Designing a small helical binder for an 8-oxo-dGTP diphosphatase

An arginine on a target loop stands out at this binding site, with a long side chain that can offer a positive charge, hydrogen bonds and a surface to lean on. It belongs to 8-oxo-dGTP diphosphatase from Actinomycetes, paired here with a 72-residue minibinder.

Target sequence: MTMSDNTHIITVVGAAIVSDGRVLCARRGAGRHLDGYWEFPGGKVEDGESQRQALRREIREELRCEITVGPLLRTSVQAYDFATISLSVFLCHLSEGSPTLTEHRTLLWLTPDEMRGLDWAPADREAAKLIITGSVSVTESDMNHPESPTTASVEDVRTTLARKEVPR

Starting binder: SPRPGETEEERHRRQRLEFARYMYPILERYGGPEAVKLLIAAIESPELMLKAVKLYFEMKKLSQKLARLEQQ

This is the structural model for those sequences.
Amino acid sequence: MTMSDNTHIITVVGAAIVSDGRVLCARRGAGRHLDGYWEFPGGKVEDGESQRQALRREIREELRCEITVGPLLRTSVQAYDFATISLSVFLCHLSEGSPTLTEHRTLLWLTPDEMRGLDWAPADREAAKLIITGSVSVTESDMNHPESPTTASVEDVRTTLARKEVPR
Amino acid sequence: SPRPGETEEERHRRQRLEFARYMYPILERYGGPEAVKLLIAAIESPELMLKAVKLYFEMKKLSQKLARLEQQ
């Protein structure tokens, strides 16, 4: 039996910021030769932060606004041979200010139908698909129904990762 | 996900390439030619890919600082 694989886990959070039935979609600055993927704004969870704390911090840094972080929309775990990338996307709304371009090249407020044509980053595709297909509604009435089948918690992510590392 | 006729090694390389495409804009803009050279080598090496991922997050922090300075 080979020794246990040392899996590097990188925990990332993203915000599906909703306003008037539209979702804020971001594309990083693309070089002249390659367009970047589309993504939900966010970033890496740092030591000493909860996922929700990290998300609020990243949105202040990237967009210079405040958000209220709502229910978890989707956690996507991408197992690569170099690391495991865990992205948790939360439904959010603006609580203060408006998004301002800083590091992203493009920010667009898009309806779910308009999101369909975008080339989403691999980790963001599952959360984007739930919004695009209407499995998760971006209206205020659906934000008041926490029993959405697509909602997952931090404990669900930890349980999933623990099961992947089955005792040897 | 696997493709017909694709070996496991080919699948891993394709996945590293896709992730490299994700990181490329930040690494190219803020890390310059040396970061791009690392990223290209990392497509062939999971150990180098982990190094490229770590560099990516450092460059992302730098990009946020530079964006703030450019607006002053």
């Amino acid at each position: 039996m080979t020794m246990s694989d040392n899996t590097h886990i990188i925990t990332v959070v993203g915000a599906a910021i909703v306003s008037d039935g539209r979702v804020l979609c971001a594309r990083r600055g693309a070089g002249r030769h390659l367009d970047g993927y589309w993504e939900f704004p966010g970033g890496k969870v740092e030591d000493g932060e909860s996922q929700r704390q990290a998300l609020r911090r990243e949105i202040r840094e990237e967009l210079r606004c405040e958000i209220t972080v709502g229910p978890l929309l989707r956690t996507s775990v991408q197992a690569y041979d170099f690391a495991t990338i865990s992205l948790s996307v939360f439904l959010c709304h603006l609580s203060e200010g408006s998004p301002t371009l800083t590091e992203h090249r493009t920010l667009l407020w898009l309806t779910p139908d308009e999101m369909r044509g975008l080339d989403w980053a691999p980790a963001d595709r599952e959360a984007a698909k739930l919004i695009i297909t209407g499995s998760v509604s971006v209206t205020e009435s659906d934000m008041n129904h926490p029993e959405s089948p697509t909602t997952a918690s931090v404990e669900d992510v930890r349980t999933t990762l623990a099961r992947k590392e089955v005792p040897r | 996900s696997p493709r017909p006729g694709e070996t496991e090694e080919e699948r891993h390389r394709r996945q590293r390439l896709e992730f490299a495409r994700y990181m490329y804009p930040i690494l190219e803009r803020y890390g310059g030619p040396e970061a791009v050279k690392l990223l290209i080598a990392a497509i062939e090496s999971p150990e180098l890919m982990l190094k490229a991922v770590k560099l990516y997050f450092e460059m992302k922090k730098l990009s946020q600082k530079l964006a703030r300075l450019e607006q002053q």

The structures and binding outcomes are all computed predictions, not measurements.

At the start, binder helix 1 runs past target Tyr80, Phe82, Tyr37 and that arginine, Arg28. Helix 3 stretches from target Phe82 to an acidic patch around Glu58, Glu62 and Glu103. Each round edits the current lead, meaning the best binder so far.

Round 1. What does p.Gln64Tyr do in helix 3? Prediction: computed binding goes up, and this variant becomes the current lead. Binder Gln64 hydrogen-bonds to target Glu58 and rests against Glu61, whereas the tyrosine lies against Glu62. Binder Arg29 also gains a hydrogen bond to target His104. The broad ring may cover this patch well enough to repay the lost bond.

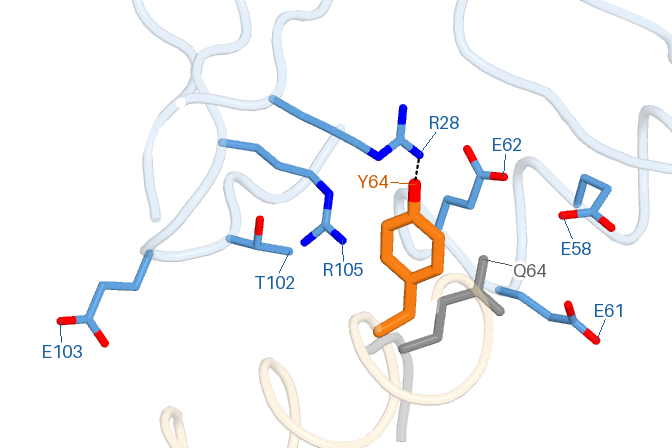
The p.Gln64Tyr edit, with the old side chain gray, the new one orange and target residues, including Glu58, Glu61 and Glu62, blue. In every panel, a dashed line is a polar contact in that particular model; the discussion ignores those that don't recur across predictions.

Round 2. How do p.Tyr22Trp and p.Tyr56Asp fare together? Prediction: the pair is advantageous and is carried forward. In helix 1, binder Trp22 keeps the tyrosine's contacts with target Tyr37 and Glu39, leaves Ala121, and adds packing and a backbone hydrogen bond with Arg28. In helix 3, binder Tyr56 only grazes that arginine, while Asp56 forms a salt bridge with it. Binder Arg21 loses its hold on target Tyr37 and Asp119. The new charge pair is a plausible source of the gain, but this round cannot separate the edits.

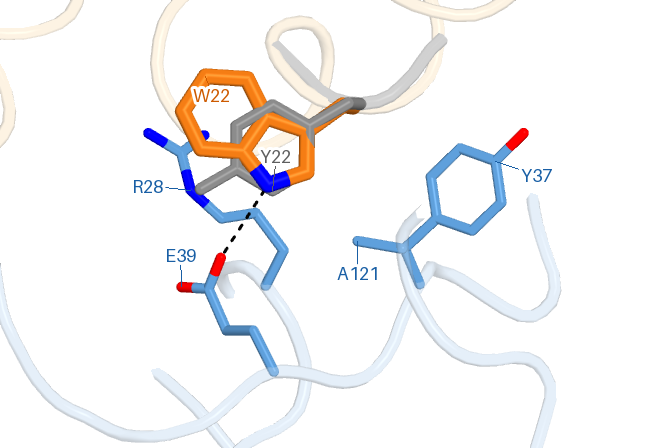
The p.Tyr22Trp edit among target Arg28, Tyr37, Glu39 and Ala121.

Round 3. What follows from p.Arg16Asn with p.Trp22Gln? Prediction: computed binding goes down sharply, and both edits are dropped. In the current lead, binder Arg16 pairs with target Asp81 and leans on Phe82, while binder Trp22 lies against target Arg28 and Tyr37. The variant cannot be placed reliably on the target. Two small amides probably cannot replace a charge and a large ring, though either edit could dominate.

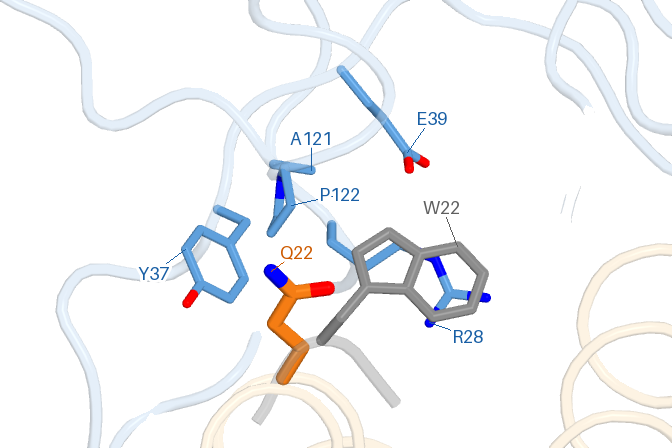
The p.Trp22Gln edit overlaid on the current lead's pose, near target Arg28, Tyr37 and Glu39.

Round 4. What about p.Pro25Met in helix 1? Prediction: it is severely damaging, so the proline stays. Binder Pro25 nestles against target Arg28 and Gly29, and with methionine no dependable arrangement emerges. The compact proline ring may fit this loop, or shape the helix, in a way a flexible chain cannot.

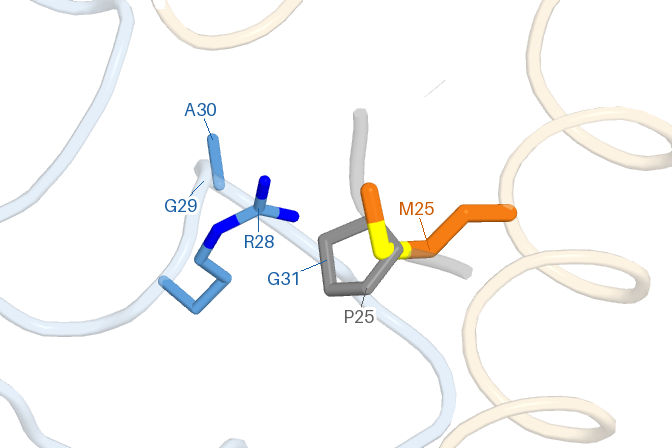
The p.Pro25Met edit overlaid on the current lead's pose, beside target Arg28, Gly29 and Ala30.

Round 5. What happens with p.Trp22Tyr, p.Val53Tyr, p.Lys54Glu and p.Gln71Asn combined? Prediction: modeled binding is improved, and all four enter the current lead. Binder Tyr22 retains the tryptophan's partners, adds hydrogen bonding to target Arg28 and reaches Ala121, while binder Arg21 recovers target Tyr37. Where binder Val53 touches target Phe82, Tyr53 meets Ile10 and Ile85, a nonpolar surface suited to a ring. Binder Glu54 brushes target His8, where the lysine has no lasting partner, and binder Asn71 gives up the glutamine's hydrogen bonds to target Arg64 and Leu101. The tyrosines may explain the gain, but neither is tested alone.

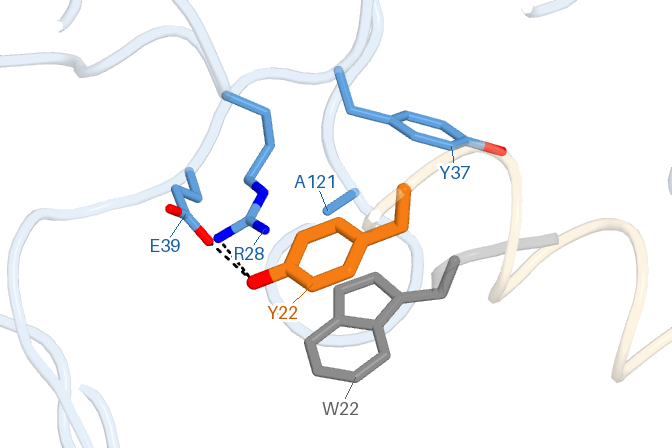
The p.Trp22Tyr edit with target Arg28, Tyr37, Glu39 and Ala121.

Round 6. How does the binder respond to p.Glu6Ser and p.Leu17Ala? Prediction: computed binding falls steeply, and the pair is discarded. Neither Glu6, in a binder loop, nor Leu17, in helix 1, touches the target consistently, yet the variant has no trustworthy placement. The contacts do not explain this result.

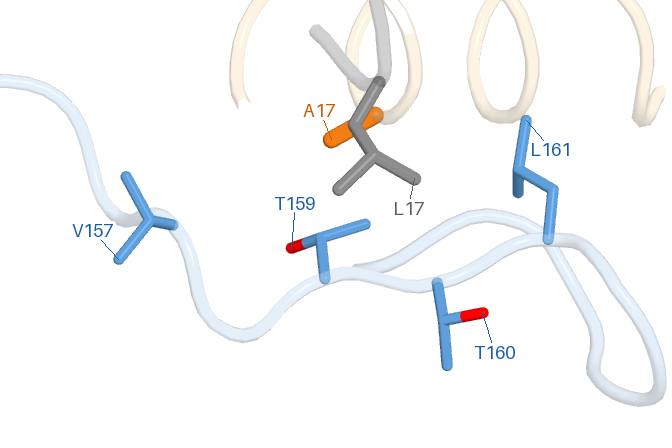
The p.Leu17Ala edit overlaid on the current lead's pose, with target Val157, Thr159, Thr160 and Leu161.

Round 7. What is the effect of p.Pro25Ser? Prediction: expected binding is greatly reduced, and the current lead stands. Binder Pro25 rests on target Arg28, while the serine variant's position on the target is uncertain. A small polar residue now fares as poorly as the larger methionine, suggesting that proline's shape or backbone constraint matters more than size.

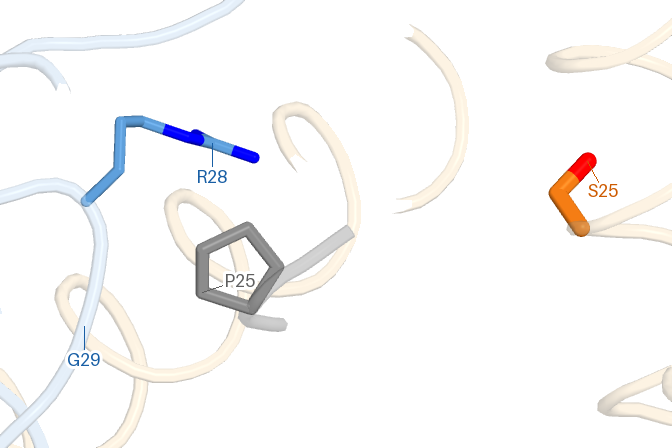
The p.Pro25Ser edit overlaid on the current lead's pose, next to target Arg28 and Gly29.

Round 8. Where does p.Asp56Tyr take the design? Prediction: the edit is strongly damaging, so Asp56 remains. The salt bridge to target Arg28 becomes a hydrogen bond, and binder Tyr22 loses its packing and hydrogen bonds with the same arginine. This single edit isolates the value of Asp56, whose charge may hold Arg28 where helix 1 can also engage it.

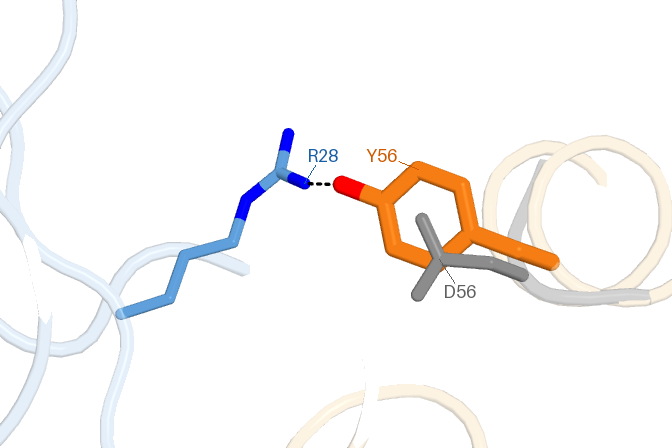
The p.Asp56Tyr edit beside target Arg28.

Round 9. What does p.Ile40Leu do in helix 2? Prediction: it is tolerated, with essentially no change, and is not adopted. Neither side chain makes lasting contact with the target, and exchanging such similar nonpolar residues probably leaves the fold intact.

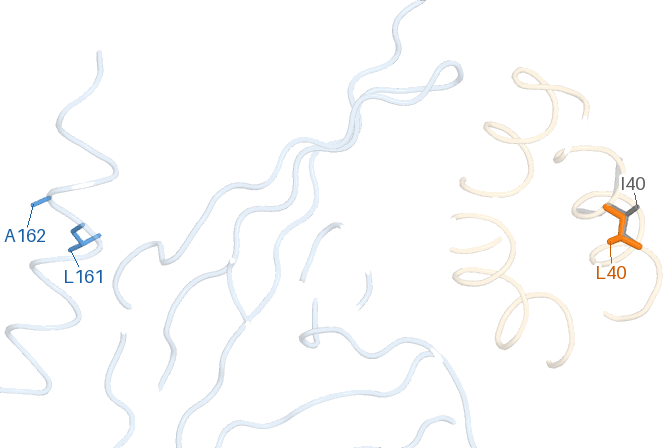
The p.Ile40Leu edit with target Leu161 and Ala162.

Round 10. How do p.Ala20Val, p.Arg29Ser, p.Tyr30His and p.Asp56Glu work as a set? Prediction: computed binding goes down, and none is kept. Binder Arg29 hydrogen-bonds to the backbone of target Glu103, but the short serine only skims target Ala30. Binder Tyr30 both packs and hydrogen-bonds with target His104, which the histidine hardly reaches. Binder Glu56 preserves the bridge to target Arg28, and position 20 stays out of contact. A looser grip on the target's His104 loop is a likely cause, though the edits are not separated.

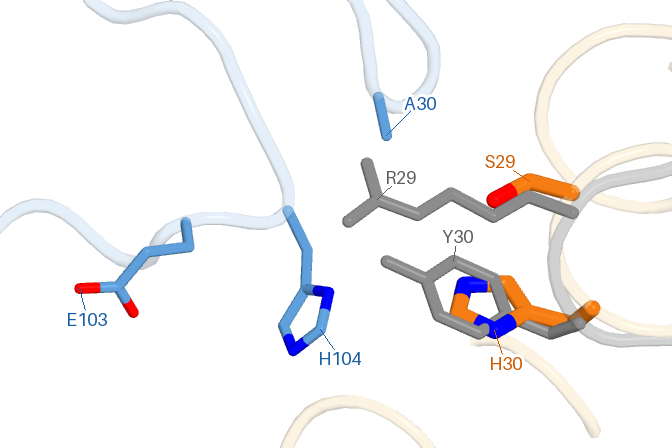
The p.Arg29Ser and p.Tyr30His edits near target Ala30, Glu103 and His104.

Round 11. What comes of p.Arg3Ile? Prediction: modeled binding is about unchanged, and the current lead keeps its arginine. This position lies in the binder's opening loop, where neither residue holds on to the target, so its charge seems to matter little.

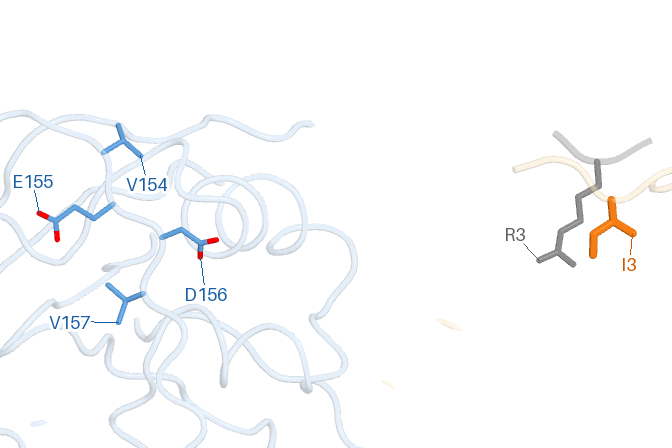
The p.Arg3Ile edit with target Val154, Glu155, Asp156 and Val157.

Round 12. What does the charge reversal p.Lys60Glu bring? Prediction: a large drop in computed binding, so the lysine is retained. Binder Lys60, in helix 3, sits near the like charges of target Arg28 and Arg105, but donates a hydrogen bond to the backbone of Gly42. Glutamate cannot donate that bond and pairs with target Arg32 instead. The binder shifts, its Arg16 losing target Phe82 and its Glu18 losing target Pro122. The backbone bond may help set the binder's position, and the site's own glutamates may disfavor another acid.

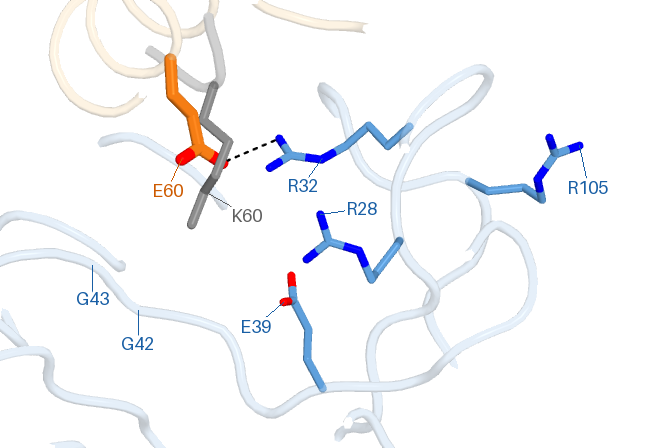
The p.Lys60Glu edit among target Arg28, Arg32, Gly42 and Arg105.

Round 13. What results from p.Arg3Lys, p.Arg16Leu, p.Ala20Pro and p.Tyr53Trp? Prediction: the combination is highly damaging and is set aside. No reliable complex emerges, so the causes are conjecture. Leucine cannot reproduce binder Arg16's salt bridge to target Asp81, proline at position 20 may distort helix 1, and tryptophan may crowd target Ile10 and Ile85, where the tyrosine fits.

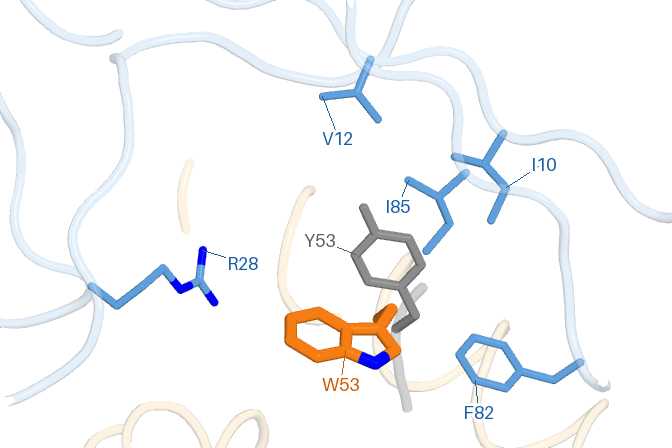
The p.Tyr53Trp edit overlaid on the current lead's pose, near target Ile10, Val12, Phe82 and Ile85.

Round 14. How about p.Ser1Asp, p.Pro25Ser, p.Ile26Phe and p.Asp56Phe together? Prediction: expected binding is reduced, and the current lead holds. Binder Phe56 lies against target Arg28 but cannot pair with its charge. Binder Ser25 only brushes the arginine, Phe26 leaves it for target Glu103, and binder Tyr22 loses it as the pose shifts. Position 1 remains uninvolved. The loss is milder than with p.Pro25Ser alone, perhaps because binder Lys60 gains salt bridges to target Glu62 and Glu103.

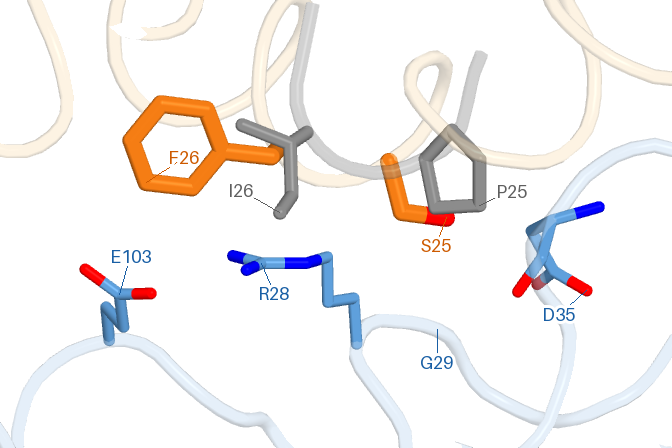
The p.Pro25Ser and p.Ile26Phe edits with target Arg28, Gly29, Asp35 and Glu103.

Round 15. What does p.Tyr30Pro do to helix 1? Prediction: computed binding goes far down, and the edit is rejected. Binder Tyr30's packing and hydrogen bond with target His104 vanish, and the proline finds no partner. Binder Glu18 and Ile26 also come away from target Pro122 and Arg28, respectively, suggesting that the proline disturbs the wider helix.

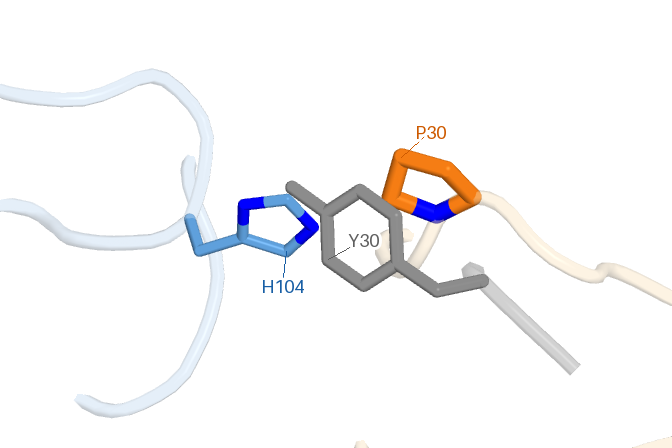
The p.Tyr30Pro edit beside target His104.

Round 16. What is the net effect of p.Glu18Gln and p.Arg21Glu? Prediction: modeled binding stays roughly level, and the pair is not carried forward. Binder Glu21 loses the arginine's salt bridge to target Asp119 and most of its contact with Tyr37. Binder Gln18 keeps target Pro122 and picks up packing and a hydrogen bond with Tyr37, which may compensate.

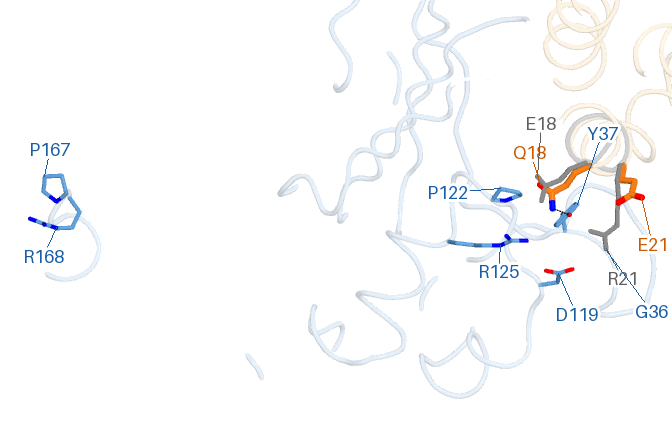
The p.Glu18Gln and p.Arg21Glu edits near target Tyr37, Asp119 and Pro122.

The best design overall comes from round 5, with much better predicted binding than the start and a confidently modeled interface. It carries p.Val53Tyr, p.Lys54Glu, p.Tyr56Asp, p.Gln64Tyr and p.Gln71Asn, and position 22 is back to tyrosine.

Final binder: SPRPGETEEERHRRQRLEFARYMYPILERYGGPEAVKLLIAAIESPELMLKAYELDFEMKKLSYKLARLENQ

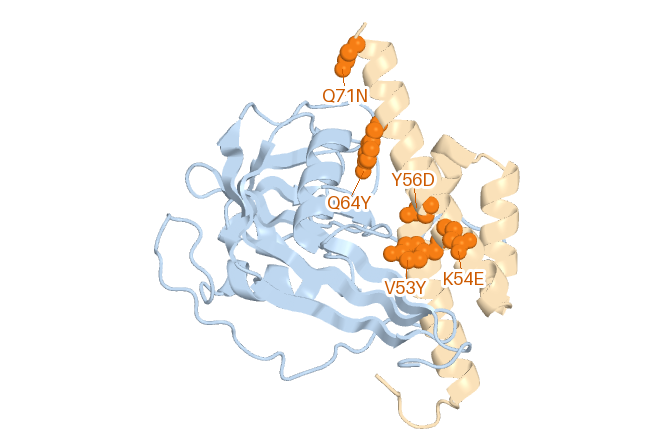
The whole final complex, with the target pale blue, the binder pale orange and side chains that differ from the start as orange spheres.

The predictions favor a binder that surrounds target Arg28, using an acid at position 56, an aromatic hydrogen-bond donor at 22 and proline at 25. They also favor binder Lys60 bonding to the backbone of target Gly42, binder Tyr30 against target His104, and binder Tyr64 over target Glu61 and Glu62. Support for arginine at 16, facing target Asp81, and tyrosine at 53, facing target Ile10 and Ile85, comes only from combined edits.

The modeled interface tolerates the substitutions tried at binder positions 3 and 40, and the paired change at 18 and 21. It disfavors an uncharged ring at 56, glutamate at 60, proline at 30 and replacement of the proline at 25. Changing binder Glu6 and Leu17 together is also predicted to be costly, so a residue without a target partner is not automatically safe to edit.